The starting design was a 112-residue nanobody (VHH) modelled against a VRR-NUC domain-containing protein from Candidatus Marsarchaeota.

Target sequence: MSNYTKGRAREYRVKKKLEEEGALWVVRSYGSHGLFDLTAVFPDGTRLIQVKKDYMSPKERRKLEAFARRLRAKNISVEVWFTSPRLRVERFRGSP

Starting nanobody: EVQLVESGGGLVQAGGSLRLSCVASGITISGNVMAWYRQPPGNERDWVATIFDDKTYYADSVKGRFTVSRDNAKNTLYLQMNSLEPEDTATYYCWDPGGLIWGQGTLVTVSS

Computed backbone of the complex, before any changes:
């Protein structure tokens, strides 16, 4: 199975979990220049999601932290979902 | 290129009404989730309303007073705001969450 196909399978797992959690709409992000894989819209909020197997580089982490700091909205979260060994979520919030 | 342009903001007295418009280009709003957010002076952007297909969702603070709708032929999202209160004073943004695109905003000022 190619790396591309494995990545799409991980995204699909995360999409299904988000739908179980009540997402109205989960799509592949198309305006993030690769910063996010999925956008999940809930009735009262949005989660911007990068999907990883089990690791995120310090450079990628810093990009997400910087984006979250610039994003000043109560109802939008920046998240990384790790799929291995089990689904685990890290949330990034803008901090002073 | 995706672009969202809000209009219809202005100064209105408490109890009054305004209709905001958001014209989209580069995306078709009928196939997407669209939302209105607002940013009160000195505060974060806060969720107002969401529309997806024929379903609408509202923040408790605006429910019953605000109505989100769209005109698919004009590719335009609307926010009808009635019974305006000073607490509704904010810059209003339309948002395309799939494309991470915000409009530039339209200012609504509600005076007592």
């Amino acid at each position: 199975m190619s790396n591309y196909t494995k990545g799409r399978a991980r995204e699909y797992r995360v999409k299904k979990k988000l739908e179980e959690e009540g997402a109205l709409w989960v799509v592949r992000s198309y305006g993030s220049h690769g910063l996010f894989d999925l956008t999940a819209v809930f009735p009262d909020g949005t989660r911007l999601i990068q999907v990883k197997k089990d690791y995120m580089s310090p450079k990628e982490r810093r990009k997400l932290e910087a984006f979250a700091r610039r994003l000043r909205a109560k109802n939008i979260s920046v998240e990384v979902w790790f799929t291995s060994p089990r689904l685990r979520v890290e949330r990034f919030r803008g901090s002073p | 290129e995706v672009q969202l342009v809000e209009s219809g903001g202005g100064l209105v007295q408490a109890g009054g009404s305004l209709r905001l418009s958001c014209v989209a280009s580069g995306i078709t709003i009928s196939g997407n989730v669209m939302a209105w957010y607002r940013q009160p002076p000195g505060n974060e952007r806060d969720w107002v309303a969401t529309i997806f297909d024929d379903k609408t969702y509202y923040a408790d603070s605006v429910k019953g007073r605000f109505t989100v709708s769209r005109d698919n032929a004009k590719n335009t999202l609307y926010l009808q705001m009635n019974s305006l209160e000073p607490e509704d004073t904010a810059t209003y943004y339309c948002w395309d969450p799939g494309g991470l695109i915000w409009g530039q905003g339209t200012l609504v000022t509600v005076s007592s």

All structures and binding effects described here were predicted by computation, not measured. Residues are numbered sequentially along each chain, not by an antibody scheme.

The nanobody engaged the target with both its loops and its framework. Framework residues Y37 and E44 to W47 lay along the target loop from R72 to N75, where binder R45 made backbone hydrogen bonds and binder D46 formed a salt bridge with target K74. CDR1 and CDR2 covered a hydrophobic patch of target L24, W25, V41 and P43. CDR3 hydrogen-bonded to target Y30 and T39 and rested against nonpolar target residues including F36, L48 and I76. This design was the initial baseline.

D96I replaced a CDR3 aspartate that hydrogen-bonded to target Y30. On a first assessment, the mutation seemed to hurt predicted binding. I96 found no stable partner and the nanobody shifted, gaining contacts with target T39, V41 and L48 while binder N32 left target W25 and binder Y37 left target N75. Isoleucine has no side-chain hydrogen-bonding group, which may have unsettled the loop.

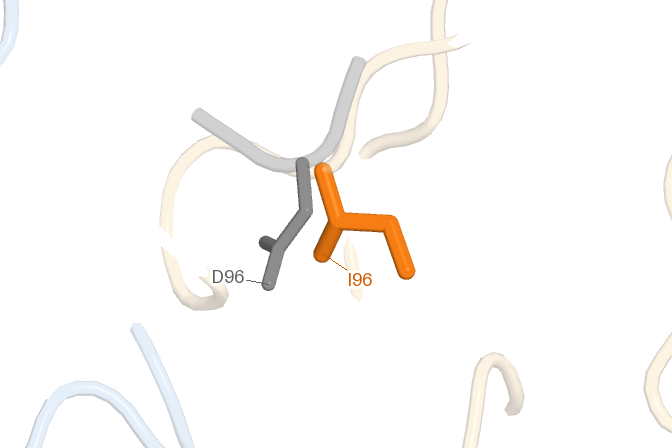
D96I, with the old binder laid onto the new pose, the old side chain gray and the new one orange; target residues, blue in close-ups, are here too distant to be drawn. Dashes in these pictures mark polar contacts in a single prediction; some don't hold up in repeat predictions, and the text doesn't count them.

D96F exchanged the same aspartate, and its bond to target Y30, for an aromatic ring. This variant was expected to bind more weakly than the baseline. F96 lay against Y30, but the backbones of binder P97 and G99 lost their hydrogen bonds to target T39 and Y30, respectively. Ring packing apparently did not repay the polar contacts given up.

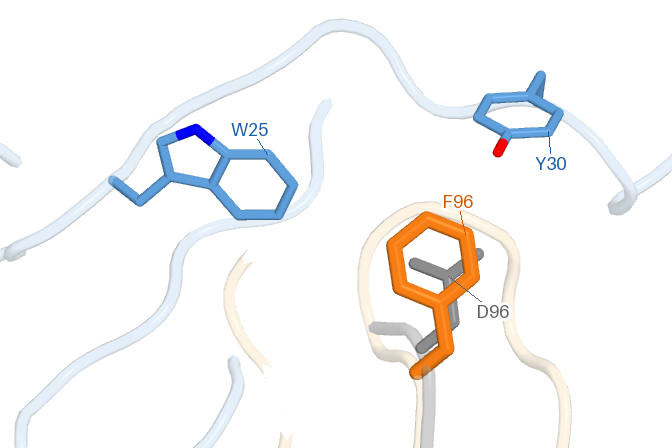
D96F with target W25 and Y30.

G99I added a branched side chain to a CDR3 glycine whose backbone bonded to target Y30. In the model, this made the binder less sticky toward the target. I99 only grazed target G31, binder D96 and G98 lost their bonds to Y30, and binder Y37 lost its bond to target N75. A bulky nonpolar residue probably fitted this stretch of loop poorly.

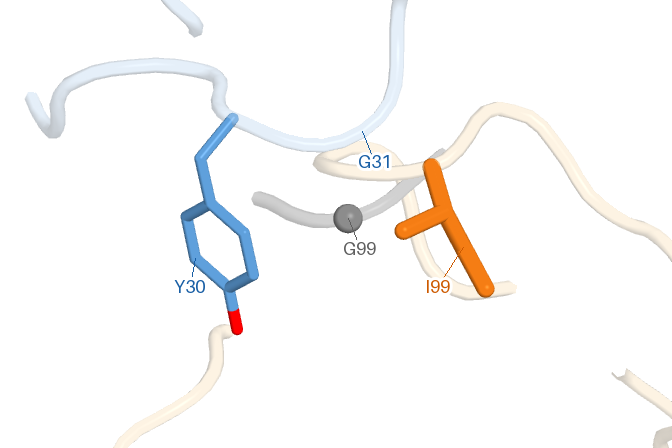
G99I with target Y30 and G31.

Y57Q altered a CDR2 tyrosine that rested on target L24 and P43. The prediction suggested that it harmed binding. Q57 kept only L24, and despite new contacts elsewhere, binder N32 and Y37 parted from target W25 and N75. A flexible, polar glutamine likely covered the hydrophobic patch less well than a ring.

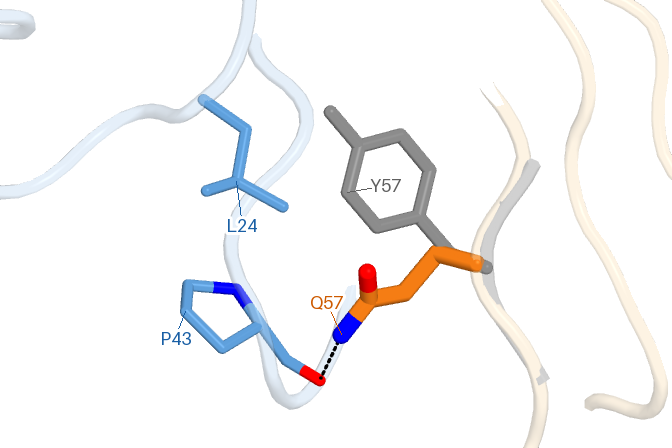
Y57Q with target L24 and P43, the old binder laid onto the new pose.

D96S put a small hydroxyl side chain in place of the aspartate bonded to target Y30. Weaker binding than the baseline was predicted. S96 made no lasting contact, and at the framework, binder Y37 lost target N75 and binder R45 lost its backbone bond to target R72. With three different substitutes falling short, aspartate's reach or charge seemed to matter in this background.

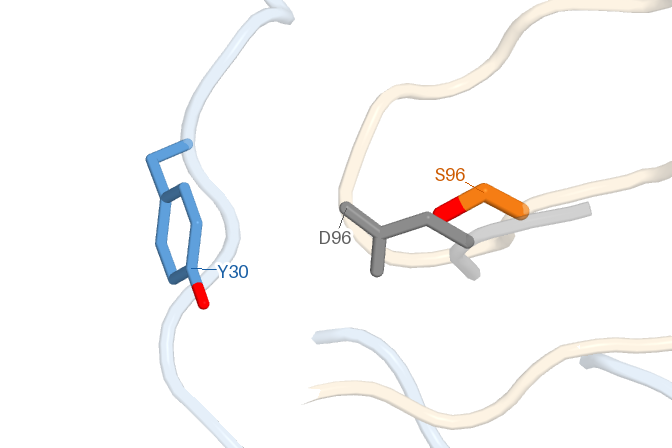
D96S with target Y30.

L100I changed the branching of a CDR3 leucine that lay against target S32, F36 and L48. The modelled binder became stickier, and this variant became the baseline. I100 retained F36 and L48, while binder W95 gained a hydrogen bond to target T46. Isoleucine may have preserved the hydrophobic fit while seating the neighbouring residues more favorably.

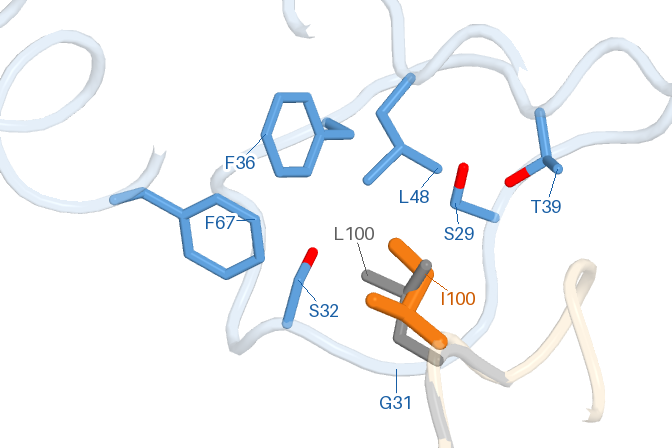
L100I with target residues including S32, F36, L48 and F67.

V33P introduced proline at a CDR1 valine that contacted target W25 and V41. The mutation appeared to help computed binding and was carried forward with L100I. P33 kept both partners, and binder T50 gained a hydrogen bond to the backbone of target P43, although binder N32 left W25. Proline restricts the backbone and may have steadied a useful loop shape while remaining nonpolar.

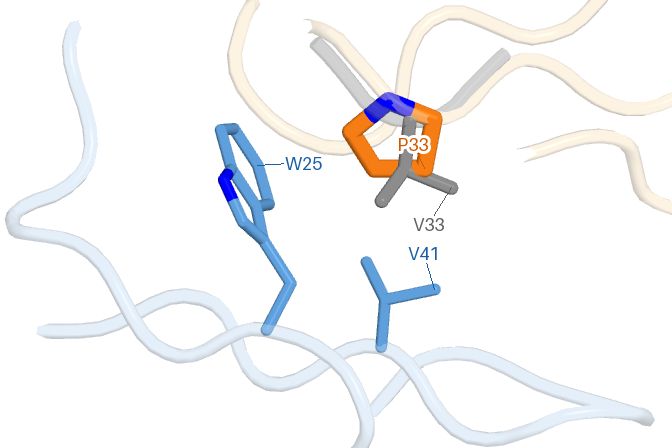
V33P with target W25 and V41.

G98I replaced a CDR3 glycine joined to target Y30 by a hydrogen bond between backbones. Binding was expected to be on par with the baseline, so the mutation was not kept. I98 reached target W25 and V27, but the bond to Y30 disappeared, as did contacts made by binder I27, Y37 and E44. The gains and losses plausibly cancelled.

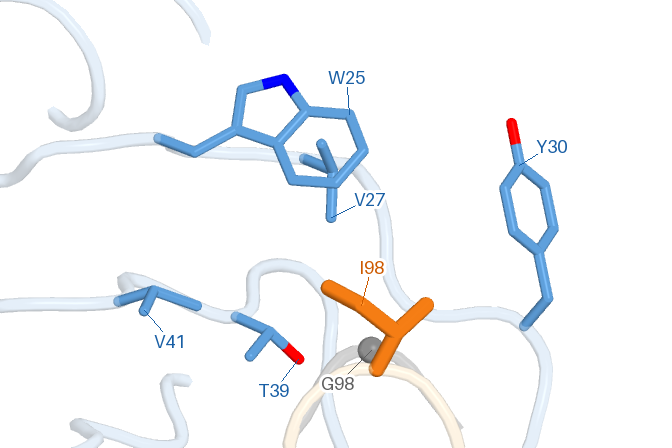
G98I with target W25, V27, Y30, T39 and V41.

G99N placed an amide side chain on the adjacent glycine, whose backbone also bonded to target Y30. This rendered the binder stickier in the prediction, and the baseline became V33P+G99N+L100I. N99 lay against Y30, although binder I27 and D96 lost their contacts with that tyrosine and binder E44 left target R72. Asparagine tolerates glycine-like backbone angles far better than isoleucine, which could explain their opposite effects here.

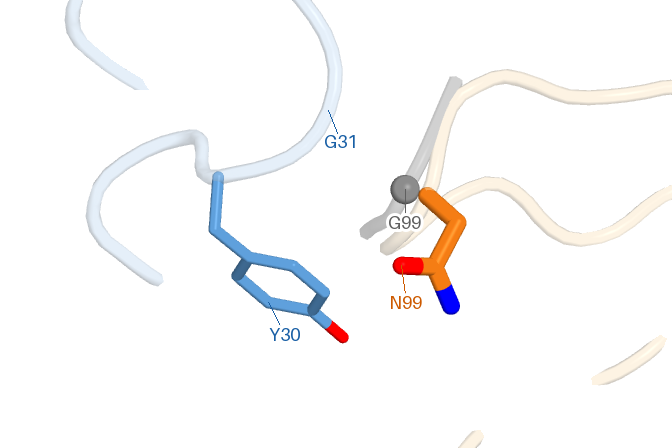
G99N with target Y30 and G31.

T50V swapped a hydroxyl for a methyl group on the CDR2 threonine that bonded to the backbone of target P43. It seemed to hurt predicted binding severely. V50 merely brushed target L24, F42 and P43, with no contact changes elsewhere. Because valine and threonine have nearly the same shape, the missing hydrogen bond was the likeliest cause.

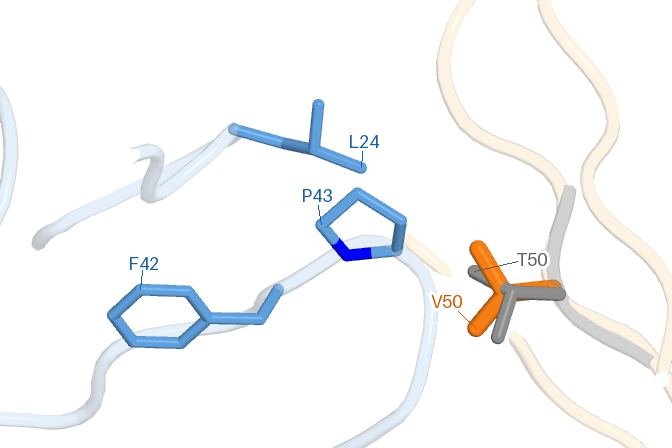
T50V with target L24, F42 and P43.

T50A trimmed that threonine, the partner of target P43, to a methyl side chain. The variant was predicted to bind less strongly than the baseline. A50 scarcely reached P43, and binder Y37 separated from target N75. The lost hydroxyl was again implicated; the penalty may have been smaller than valine's because alanine placed less nonpolar bulk beside the target backbone.

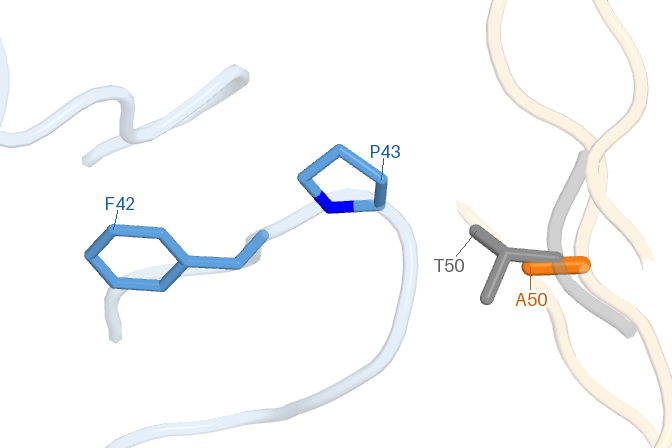
T50A with target F42 and P43.

Y57Q was tried again on the updated baseline, where the tyrosine still covered target L24 and P43. It left the modelled binder far less sticky. This time Q57 held P43 alone. Glutamine thus kept just one of the two partners in each background, consistent with a preference for a broad, flat side chain.

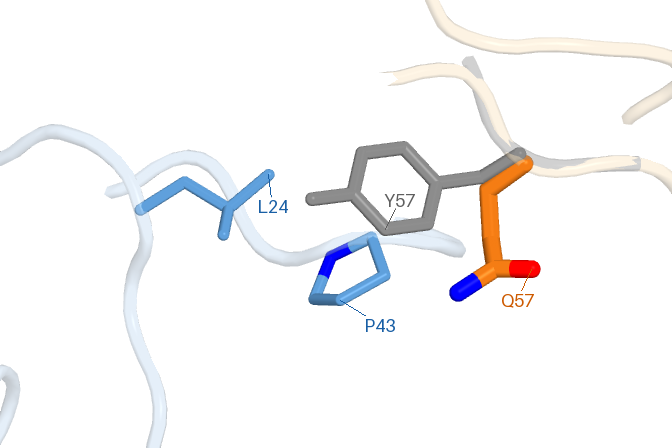
Y57Q with target L24 and P43.

P33V restored the original valine where proline touched target W25 and V41. The reversion appeared to impair computed binding. V33 met the same two residues, so the contacts did not explain the difference. The result nevertheless supported proline's advantage over valine with N99 present.

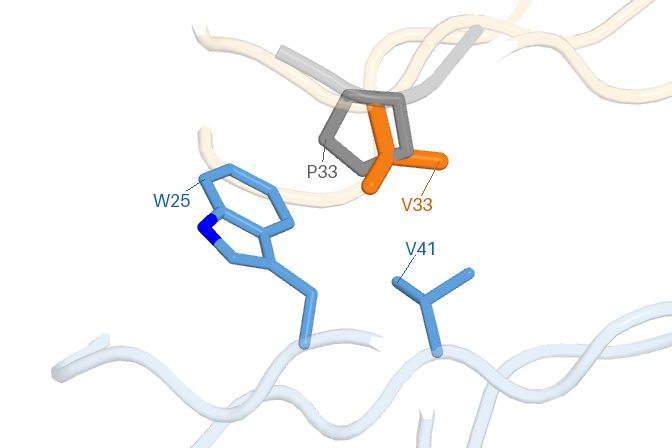
P33V with target W25 and V41.

N99D converted the amide resting on target Y30 into a carboxylate. Predicted binding roughly matched the baseline, and asparagine was retained. D99 still lay against Y30, suggesting that the shape or backbone preferences shared by the two residues mattered more than charge.

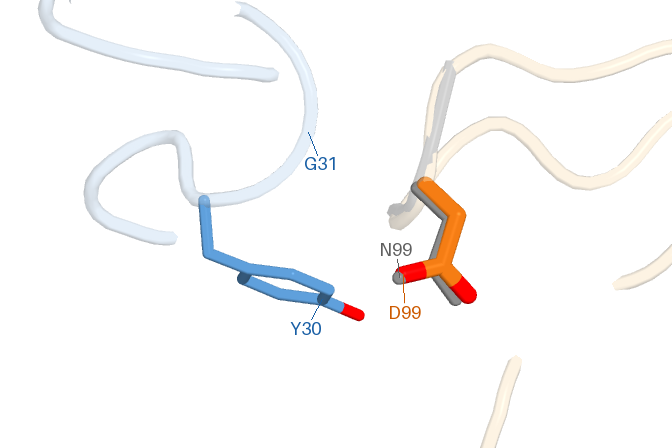
N99D with target Y30 and G31.

T50F installed a large ring in place of the threonine bonded to the backbone of target P43. In the model, the binder became much less sticky. F50 contacted target L24 and V41, but the hydrogen bond was gone, and binder Y37 and W95 lost packing against target N75 and T46. Added hydrophobic contact apparently could not substitute for the hydroxyl.

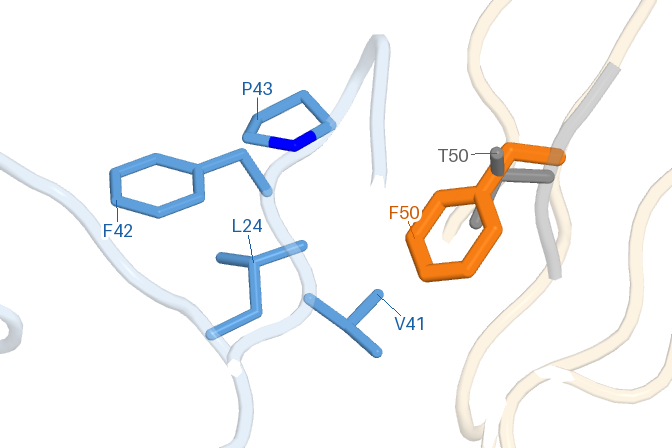
T50F with target L24, V41, F42 and P43.

Y57W enlarged the aromatic side chain lying over target L24 and P43. The change seemed neutral for predicted binding and was not adopted. W57 preserved both contacts, so tyrosine probably already covered the useful surface.

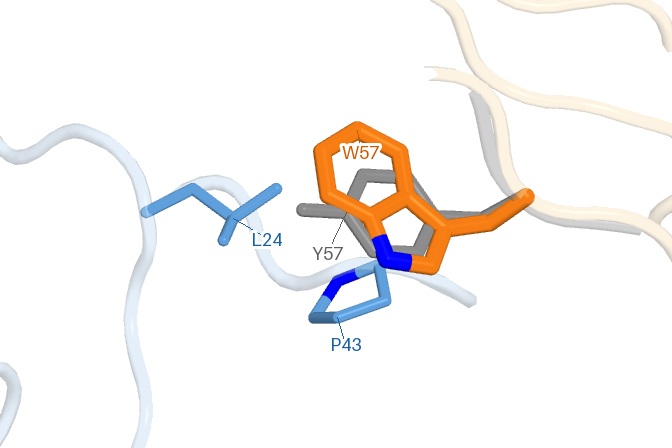
Y57W with target L24 and P43.

P33A substituted alanine for the proline beside target W25 and V41. The variant was expected to bind about as well as the baseline, which stayed unchanged. A33 kept both contacts, while binder P97 regained a backbone bond to target T39 and binder I100 regained target F36. Proline's rigidity was therefore unlikely to be the whole explanation; a compact residue without valine's branching may have been enough.

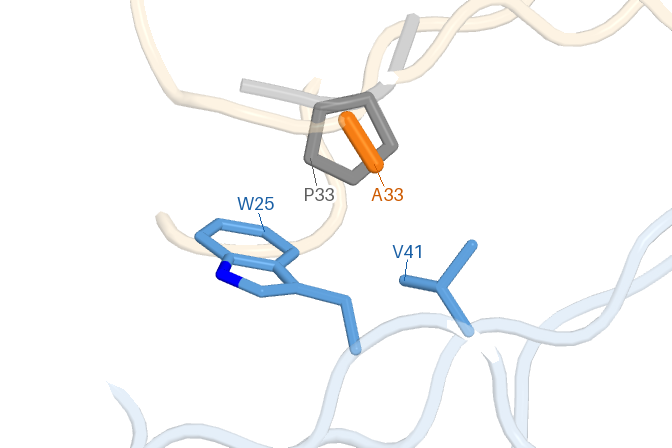
P33A with target W25 and V41.

Y57H brought a smaller, more polar ring to the tyrosine's site on target L24 and P43. The computed binder was neither more nor less sticky, and tyrosine stayed. H57 contacted only P43, as glutamine had on this baseline at a large cost. A ring at this position therefore seemed more important than reaching both partners.

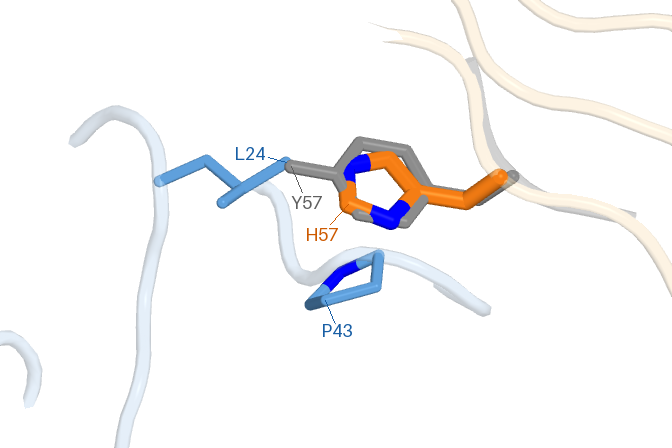
Y57H with target L24 and P43.

P97W replaced a CDR3 proline nestled against target V41 and T46. It appeared to damage predicted binding greatly. W97 contacted target T39, T46 and L48, but binder Y37 lost its hydrogen bond and packing with target N75, and binder W47 also lost packing there. The bulky indole may have pushed the framework away from that loop, or removing proline may have altered the shape of CDR3.

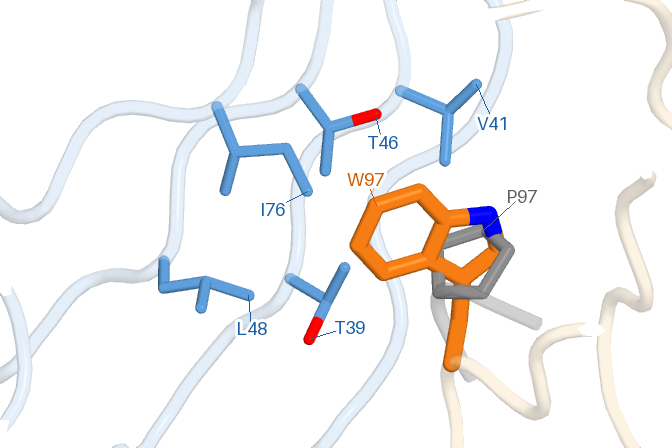
P97W with target T39, V41, T46, L48 and I76.

The best design overall was V33P+G99N+L100I, which had a confidently modelled interface and was predicted to bind far better than the starting nanobody.

Final nanobody: EVQLVESGGGLVQAGGSLRLSCVASGITISGNPMAWYRQPPGNERDWVATIFDDKTYYADSVKGRFTVSRDNAKNTLYLQMNSLEPEDTATYYCWDPGNIIWGQGTLVTVSS

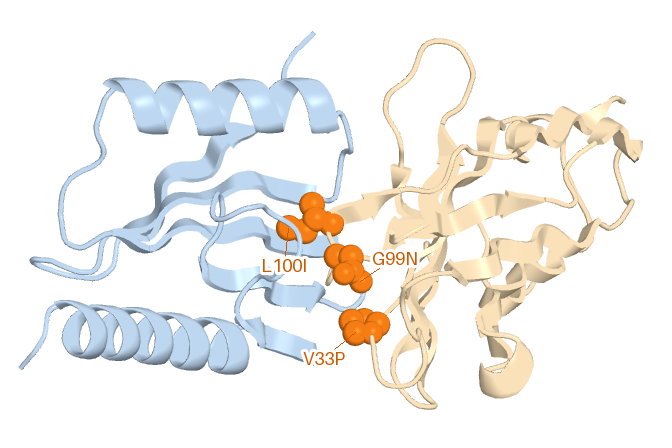
The final complex, with the target pale blue, the binder pale orange and the side chains changed by V33P+G99N+L100I as orange spheres.

Taken together, the predictions favored a binder that met the target's hydrophobic patch with compact or flat side chains and one well-placed hydroxyl. On the binder, that meant proline or alanine at position 33 against target W25 and V41, threonine at 50 bonding to the backbone of target P43, and a ring at 57, whether tyrosine, tryptophan or histidine. In CDR3 they favored proline at 97, asparagine or aspartate at 99 against target Y30, and isoleucine at 100 beside target L48. Aspartate was preferred at binder position 96, although it was tested only in the starting background and its bond to Y30 was absent from the final model.

The rest of the final interface was carried largely by binder Y37, E44 to W47, W95 and W102 around target L71 to I76, and by binder F52 on target L24 and W25; none of these was mutated, so their preferences remained untested. The predictions argued most strongly against nonpolar replacements at binder position 50, glutamine at 57 and tryptophan at 97, and also against valine at 33 and isoleucine at 99. Extra hydrophobic bulk brought no predicted gain wherever it came at the expense of existing hydrogen bonds.